The target is an HTH hxlR-type domain-containing protein from Bacteroidota.

Target sequence: MENQDLKSEKKFKEYFNLANSSRNFSCPVRDVVAHVSDKWSLLVVYALAGDGTLRFNELKSKIGDVSQRMLTVTVRKLEQDGLVKRTIYPEVPPRVEYQLTSLGMELLNKLVPLIDWAQENSNLIISSRKKAAK

Starting minibinder sequence: ESLFEEFEKQGGSPFVKAIKYLLKKLKKDKIESDEAAQYLITLYDIYKSDENKKLIAKVAKKYLSPEDAEFVISLIQ

Structure prediction before any mutation:
Amino acid sequence: MENQDLKSEKKFKEYFNLANSSRNFSCPVRDVVAHVSDKWSLLVVYALAGDGTLRFNELKSKIGDVSQRMLTVTVRKLEQDGLVKRTIYPEVPPRVEYQLTSLGMELLNKLVPLIDWAQENSNLIISSRKKAAK
Amino acid sequence: ESLFEEFEKQGGSPFVKAIKYLLKKLKKDKIESDEAAQYLITLYDIYKSDENKKLIAKVAKKYLSPEDAEFVISLIQ
């Protein structure tokens, strides 16, 4: 007779070190999750999954409402984390293409259930938000 | 102008050719300030050096909006 709530609580503490009160100690798992879970990082990963390989302006157009500055920061961060690969063709002007790495594709596969959940529940969540804003 | 004289001293390296291409687009109003900023950051990522960092900062300060120039300089530090 196993308690699923107890197993879930133990796993959560293990991944995020929430029970460690003695020091302000950084967890590698928490650092990685925080680094990749922002709106723009998730949208870049999703956009590259659909088309495989995109140039900067194609990626910006596919996402829609991202600024040039924010996209620049986001793709550089994802490249530094090994989730996005930048391929440079040394022309004038240089042609630069972006694609997911194997690790980026693994991240995408873990994001699919979250996106499905958001898609199924978007009307409920947005309706609740509008009631609170009044 | 002294910035163009610096480019002539460096000759025809791939970096200098790319900068000259960008300057032509800026003078003709064929590229926006924020697009030029992204171009400069990309060139730094390709051709990293202290000399190129300084030149990119000079180009950004001279031709981009103050906000975009600060963005470029902060990212290439």

All structures and changes in binding described here were predicted by computer, and none was measured.

## E35M and Q38A

The first mutant edited the binder's third helix with E35M and Q38A. E35 only grazed the target's Q68, while Q38 rested against both F56 and Q68.

The pair was expected to reduce affinity, so the starting design remained the baseline. M35 reached F56 and Q68, but A38 was left with faint contacts to F56 and T72, and the binder's Y21 lost its packing on the target's V92. The methionine may not have made up for shortening residue 38.

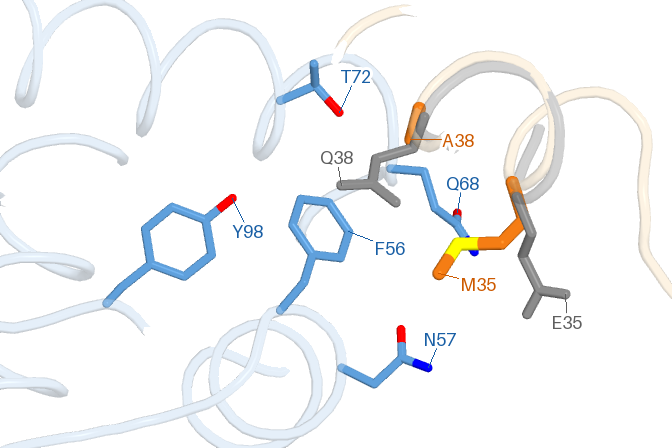
Q38A and E35M near the target's F56, Q68 and T72, with old side chains in gray, new ones in orange and target residues in blue. These views use one predicted model apiece and draw its polar contacts as dashes; the text goes by what most predictions agree on, which may be fewer bonds.

## I41L, E67R and F71P

Next came I41L in helix 3, with E67R and F71P in helix 5. I41 lay against the target's T72 and R76, E67 formed a salt bridge with R69, and F71 covered R69, T72 and V73.

This mutant was expected to be a much weaker binder, and no reliable bound structure emerged. Arginine at 67 would face another positive charge, while proline at 71 would remove an aromatic ring and could distort the helix. Either might explain the result.

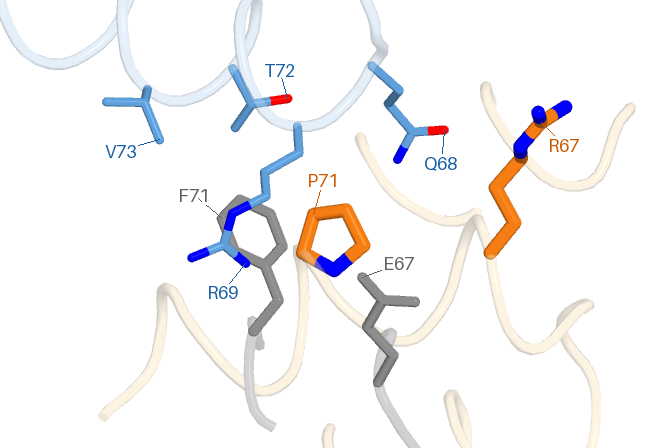
F71P and E67R beside the target's Q68, R69, T72 and V73.

## D45S and E67G

D45S and E67G replaced two acidic binder residues. D45 formed salt bridges with the target's R76 and R86, and E67 paired with R69.

The edits were expected to reduce affinity sharply, and the model could not place the binder with confidence. Neither serine nor glycine can balance an arginine's charge, so lost charge pairing was a likely cause, though the two edits' shares were unknown.

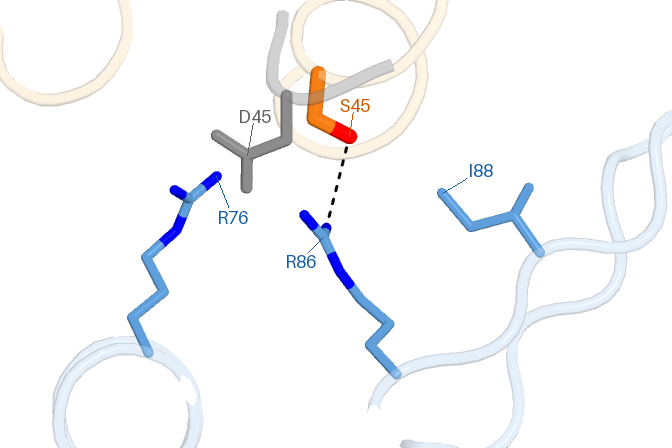
D45S with the target's R76, R86 and I88.

## T42I

T42I changed a helix 3 threonine that just brushed V96, on one of the target's strands.

Expected affinity was essentially unchanged, and the baseline stayed. Isoleucine has threonine's branched shape but is larger and fully nonpolar, and it did settle against V96. That contact alone was apparently too little to matter.

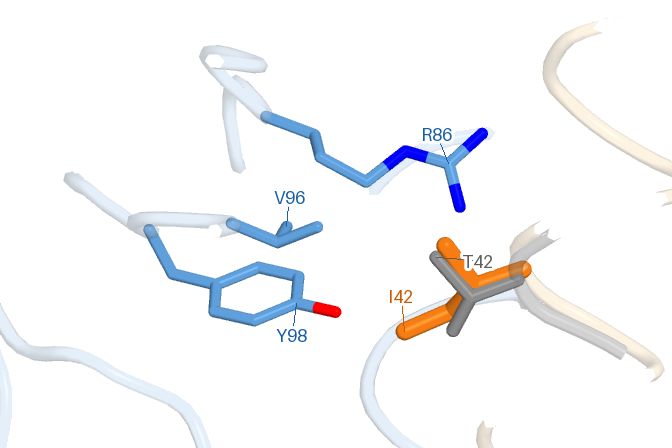
T42I with the target's R86, V96 and Y98.

## Y39F, L43S and F71T

This mutant combined Y39F, L43S and F71T. The binder's Y39 sat on the target's loop prolines P93 and P94, L43 touched P94, and F71 spanned R69, T72 and V73.

The result was expected to be a weaker binder. F39 kept both prolines, but S43 hardly reached P94 and T71 held only R69. Contacts gained elsewhere included a hydrogen bond from the binder's Q38 to the target's Q68, yet shrinking two hydrophobic side chains probably cost more than these repaid.

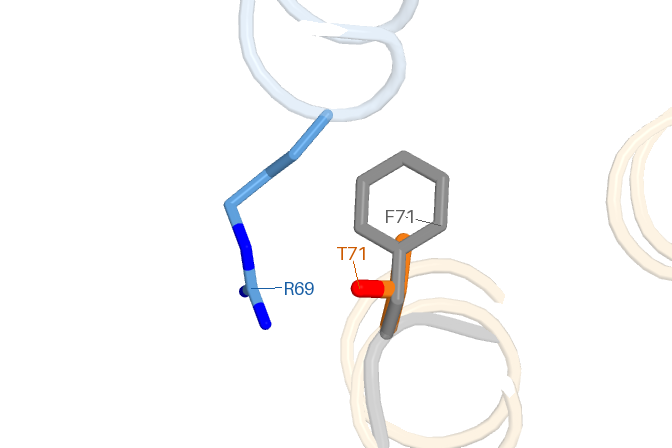
F71T beside the target's R69, with the old binder laid onto the new pose.

## I46L

I46L rearranged the branching of a helix 3 side chain that touched the target's I88 and P94.

No real change in affinity was expected, and the edit was not kept. L46 retained I88 and traded P94 for P90, while the binder's T42 picked up I88 and P94. The same hydrophobic patch seemed to be covered in a different way.

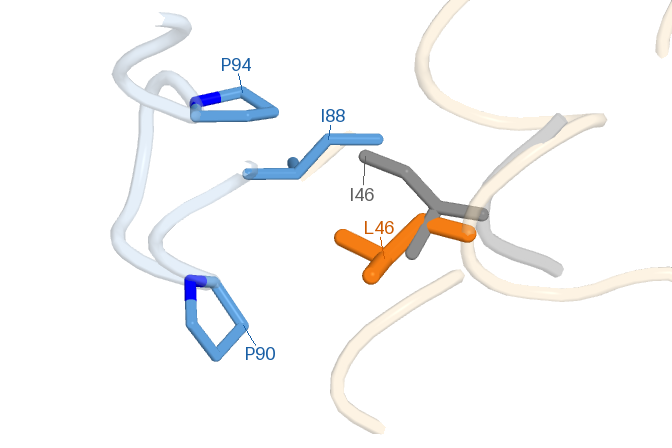
I46L among the target's I88, P90 and P94.

## A18N

In the binder's second helix, A18N replaced an alanine that made only glancing contact with the target's V92.

This edit was expected to enhance affinity, and the mutant became the baseline. N18 fitted against both V92 and P94. Asparagine is polar, but no hydrogen bond to the target appeared, so the benefit may have come from a modestly longer side chain that suited the loop's shape.

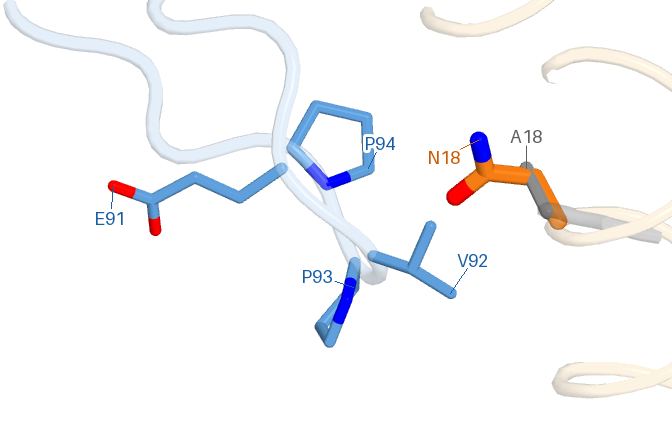
A18N beside the target's loop from E91 to P94.

## E35I and Q38M

E35I and Q38M made two helix 3 positions hydrophobic. In the new baseline, E35 skimmed the target's Q68 and Q38 leaned on F56.

A weaker binder was expected, and both edits were dropped. I35 still scarcely met Q68, while M38 touched both F56 and Q68. These contacts did not explain the decline, although an isoleucine with so little to pack against would gain little from being nonpolar.

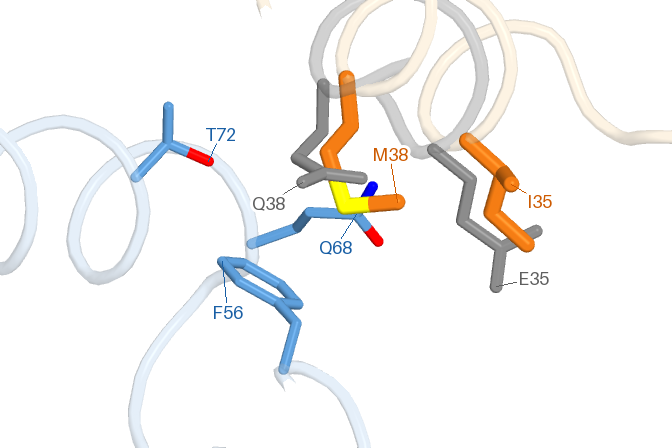
Q38M and E35I near the target's F56, Q68 and T72.

## N18F and I76L

N18F put an aromatic ring where asparagine had met the target's V92 and P94. It came with I76L, at a binder position with no lasting target contact.

Together they were expected to reduce affinity. F18 lay on I88, P90 and P94 but gave up V92, and the binder's L43 and I46 both lost P94. The ring may have crowded its neighbors off the proline, though an effect of I76L could not be excluded.

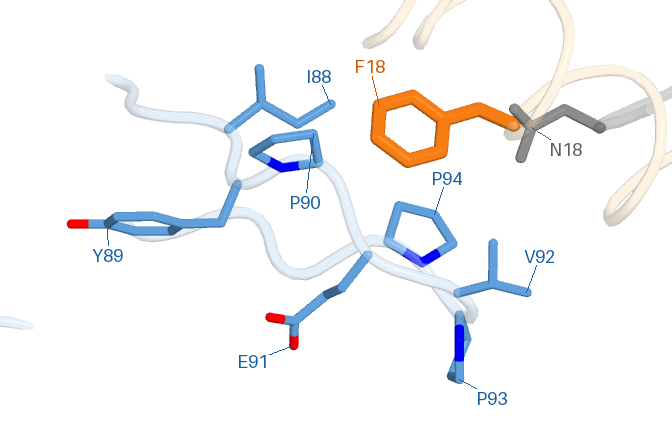
N18F against the target's residues I88 to P94.

## N18I

N18I tested the same position alone, again replacing the asparagine that touched the target's V92 and P94.

This mutant was expected to be a weaker binder, so N18 stayed. I18 kept only P94, and the binder's L43 again lost that proline, although its L75 gained the target's V73. Taken with phenylalanine, this suggested that fit mattered more than hydrophobicity at position 18.

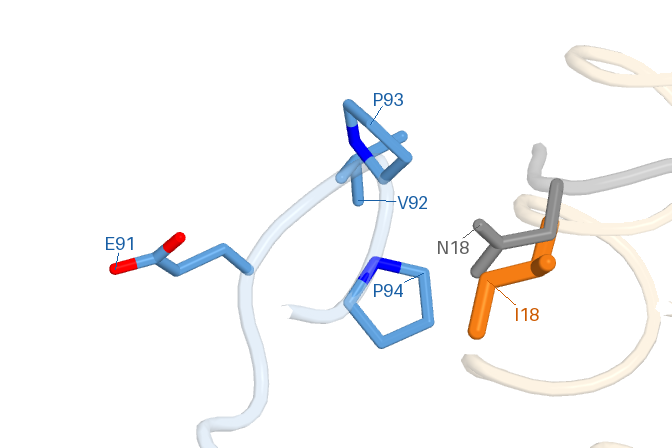
N18I beside the target's E91, V92, P93 and P94.

## K17M, Y21V and I41E

K17M and Y21V in helix 2 were joined by I41E in helix 3. K17 lightly touched the target's V92, Y21 lay across V92 and P93, and I41 rested on R76.

A large reduction in affinity was expected. E41 formed a salt bridge with R76, and the binder's D34 formed another with the target's K60. However, M17 and V21 only grazed V92, and D45 lost its packing on R86. Removing the tyrosine ring from the loop was one plausible cause, and the new charge pairs did not rescue the combination.

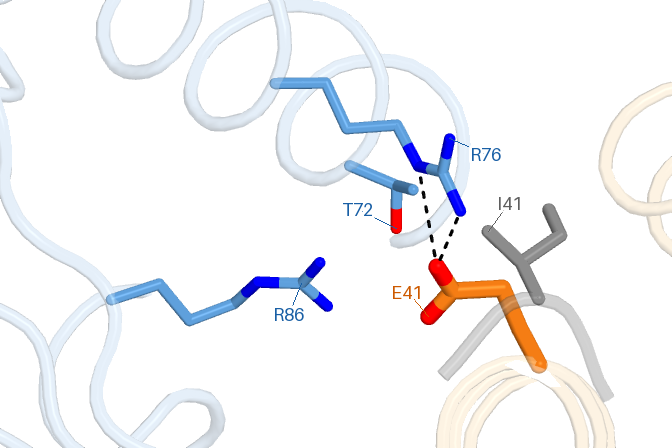
I41E with the target's T72, R76 and R86.

## E35Q, E67W and D68Y

E35Q, E67W and D68Y neutralized three binder acids. E35 was at the fringe of the target's Q68, while E67 and D68 both formed salt bridges with R69.

The mutant was expected to be a weaker binder and was set aside. Q35 remained marginal, W67 lay against R69, and Y68 hardly reached it. Aromatic rings can stack on arginine, but here they seemed a poor substitute for negative charge.

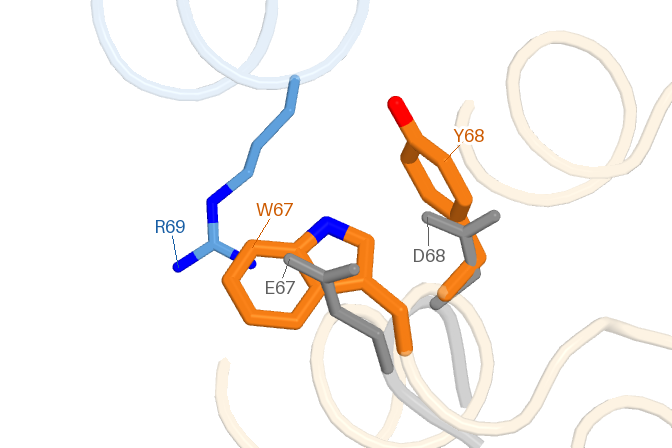
E67W and D68Y around the target's R69.

## Q38Y and I73K

Q38Y enlarged the binder residue resting on the target's F56. Its companion, I73K, changed a helix 5 residue with no consistent target contact.

The pair was expected to enhance affinity, and both edits entered the baseline. Y38 packed against F56 and T72 and hydrogen-bonded to the target's Y98, while K73 stayed off the interface and N18 lost its packing on P94. Tyrosine offers both a broad ring and a polar tip, making it the likelier contributor, but it was never tested alone.

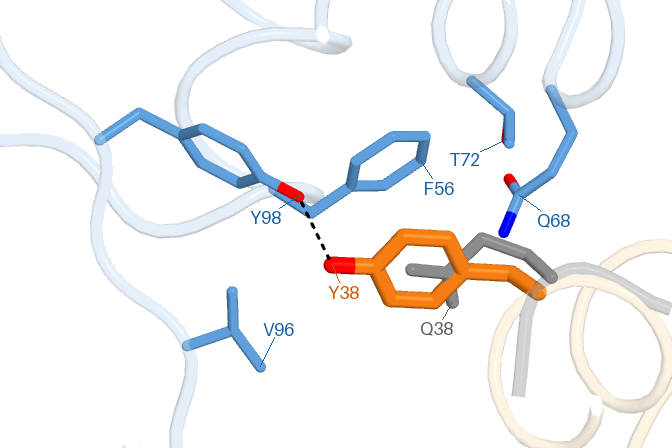
Q38Y among the target's F56, Q68, T72, V96 and Y98.

## T42I, E51D and L75M

T42I returned, now with E51D and L75M. T42 had only a light contact with the target's V96, E51 in helix 4 had no stable contact, and L75 skirted T72 and R76.

This combination was expected to be a stronger binder, and all three edits were carried forward. I42 packed on P94 and V96, M75 reached V73 and R76, and D51 stayed clear of the target. Since T42I alone had been neutral earlier, the gain may have come from the long, flexible methionine, or from I42 fitting better in its altered surroundings.

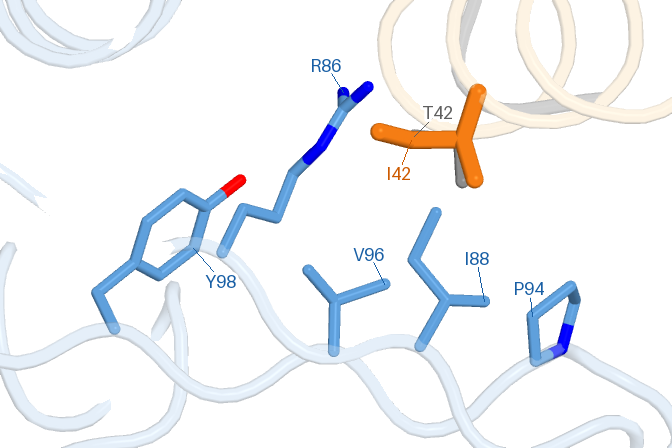
T42I with the target's R86, I88, P94, V96 and Y98.

## K9R, L23I and L43V

K9R, L23I and L43V were all conservative edits. Of the three binder residues, only L43 had a steady target contact, with P94.

Affinity was expected to stay about level, so the baseline held. V43 still met P94, and R9 and I23 remained outside the interface. Valine apparently preserved enough nonpolar surface for the proline, which serine had hardly reached.

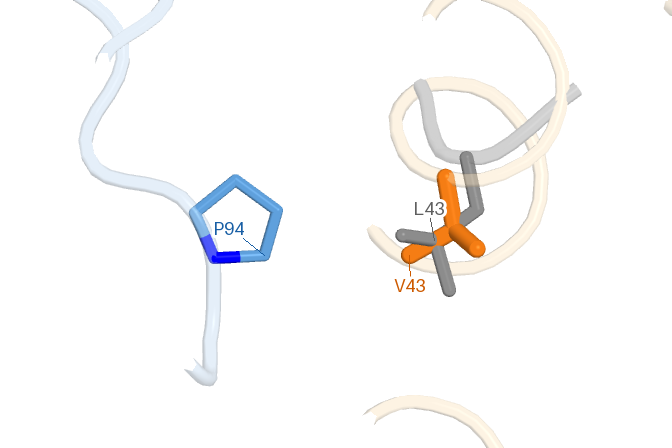
L43V beside the target's P94.

## D29G and I31M

D29G and I31M altered a binder loop where neither residue made regular contact with the target.

The mutant was expected to bind about as well as the baseline and was not adopted. Neither new residue engaged the target, which probably explained the lack of effect.

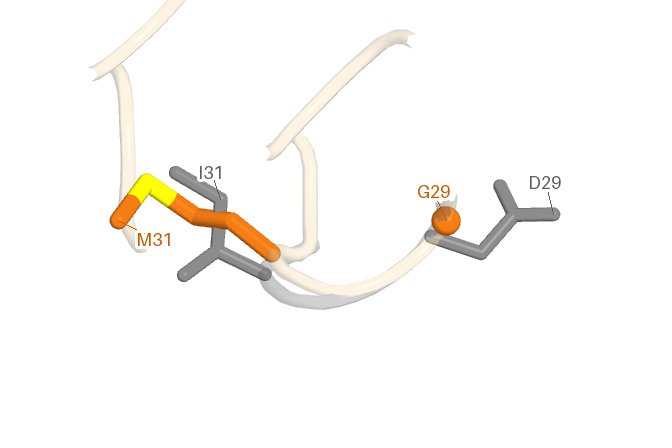
D29G and I31M, with no target residue close enough to be drawn.

## D45Y and F71L

D45Y and F71L edited helices 3 and 5. The binder's D45 bridged the target's R76 and R86, while F71 lay over R69, T72 and V73.

A much weaker binder was expected, and both edits were rejected. Y45 packed on R76 and hydrogen-bonded to it, but both salt bridges were gone, and L71 kept only R69. The loss of charge pairing and of aromatic coverage probably both contributed.

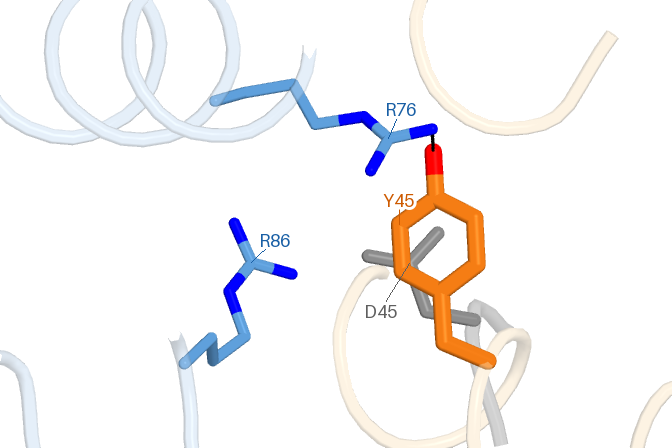
D45Y beside the target's R76 and R86.

## The resulting design and its target

The best design overall carried A18N, Q38Y, T42I, E51D, I73K and L75M. It had a confidently modelled interface and was expected to be a much stronger binder than the starting design.

Final sequence: ESLFEEFEKQGGSPFVKNIKYLLKKLKKDKIESDEAAYYLIILYDIYKSDDNKKLIAKVAKKYLSPEDAEFVKSMIQ

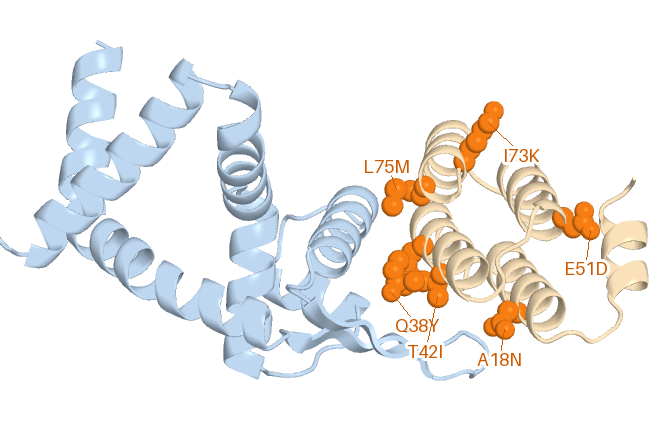
The whole final complex, with the target in pale blue, the binder in pale orange and side chains changed from the start as orange spheres.

The predictions favored close packing around the target's V92, P93 and P94 and its neighboring strand residues I88 and V96. The binder supplied this with tyrosines at 21 and 39 and aliphatic side chains at 42, 43 and 46, where V43 and L46 were tolerated. Position 18 did best with asparagine, ahead of alanine and the bulkier hydrophobic residues tried.

Against the target's helical surface, the favored design had tyrosine at 38, covering F56 and T72 and hydrogen-bonding to Y98, phenylalanine at 71 over R69, T72 and V73, and methionine at 75 against V73 and R76. The target's arginines appeared to call for acids, above all the binder's D45 between R76 and R86. Mutants that replaced E67, with or without D68, also fared worse, although those residues' salt bridges to R69 were not among the final contacts.

The predictions argued against removing those acids, shrinking Y21 or F71, placing serine at 43, or adding hydrophobic bulk at 18. Most of this evidence came from combined edits, so it applied more firmly to the overall pattern than to any one residue.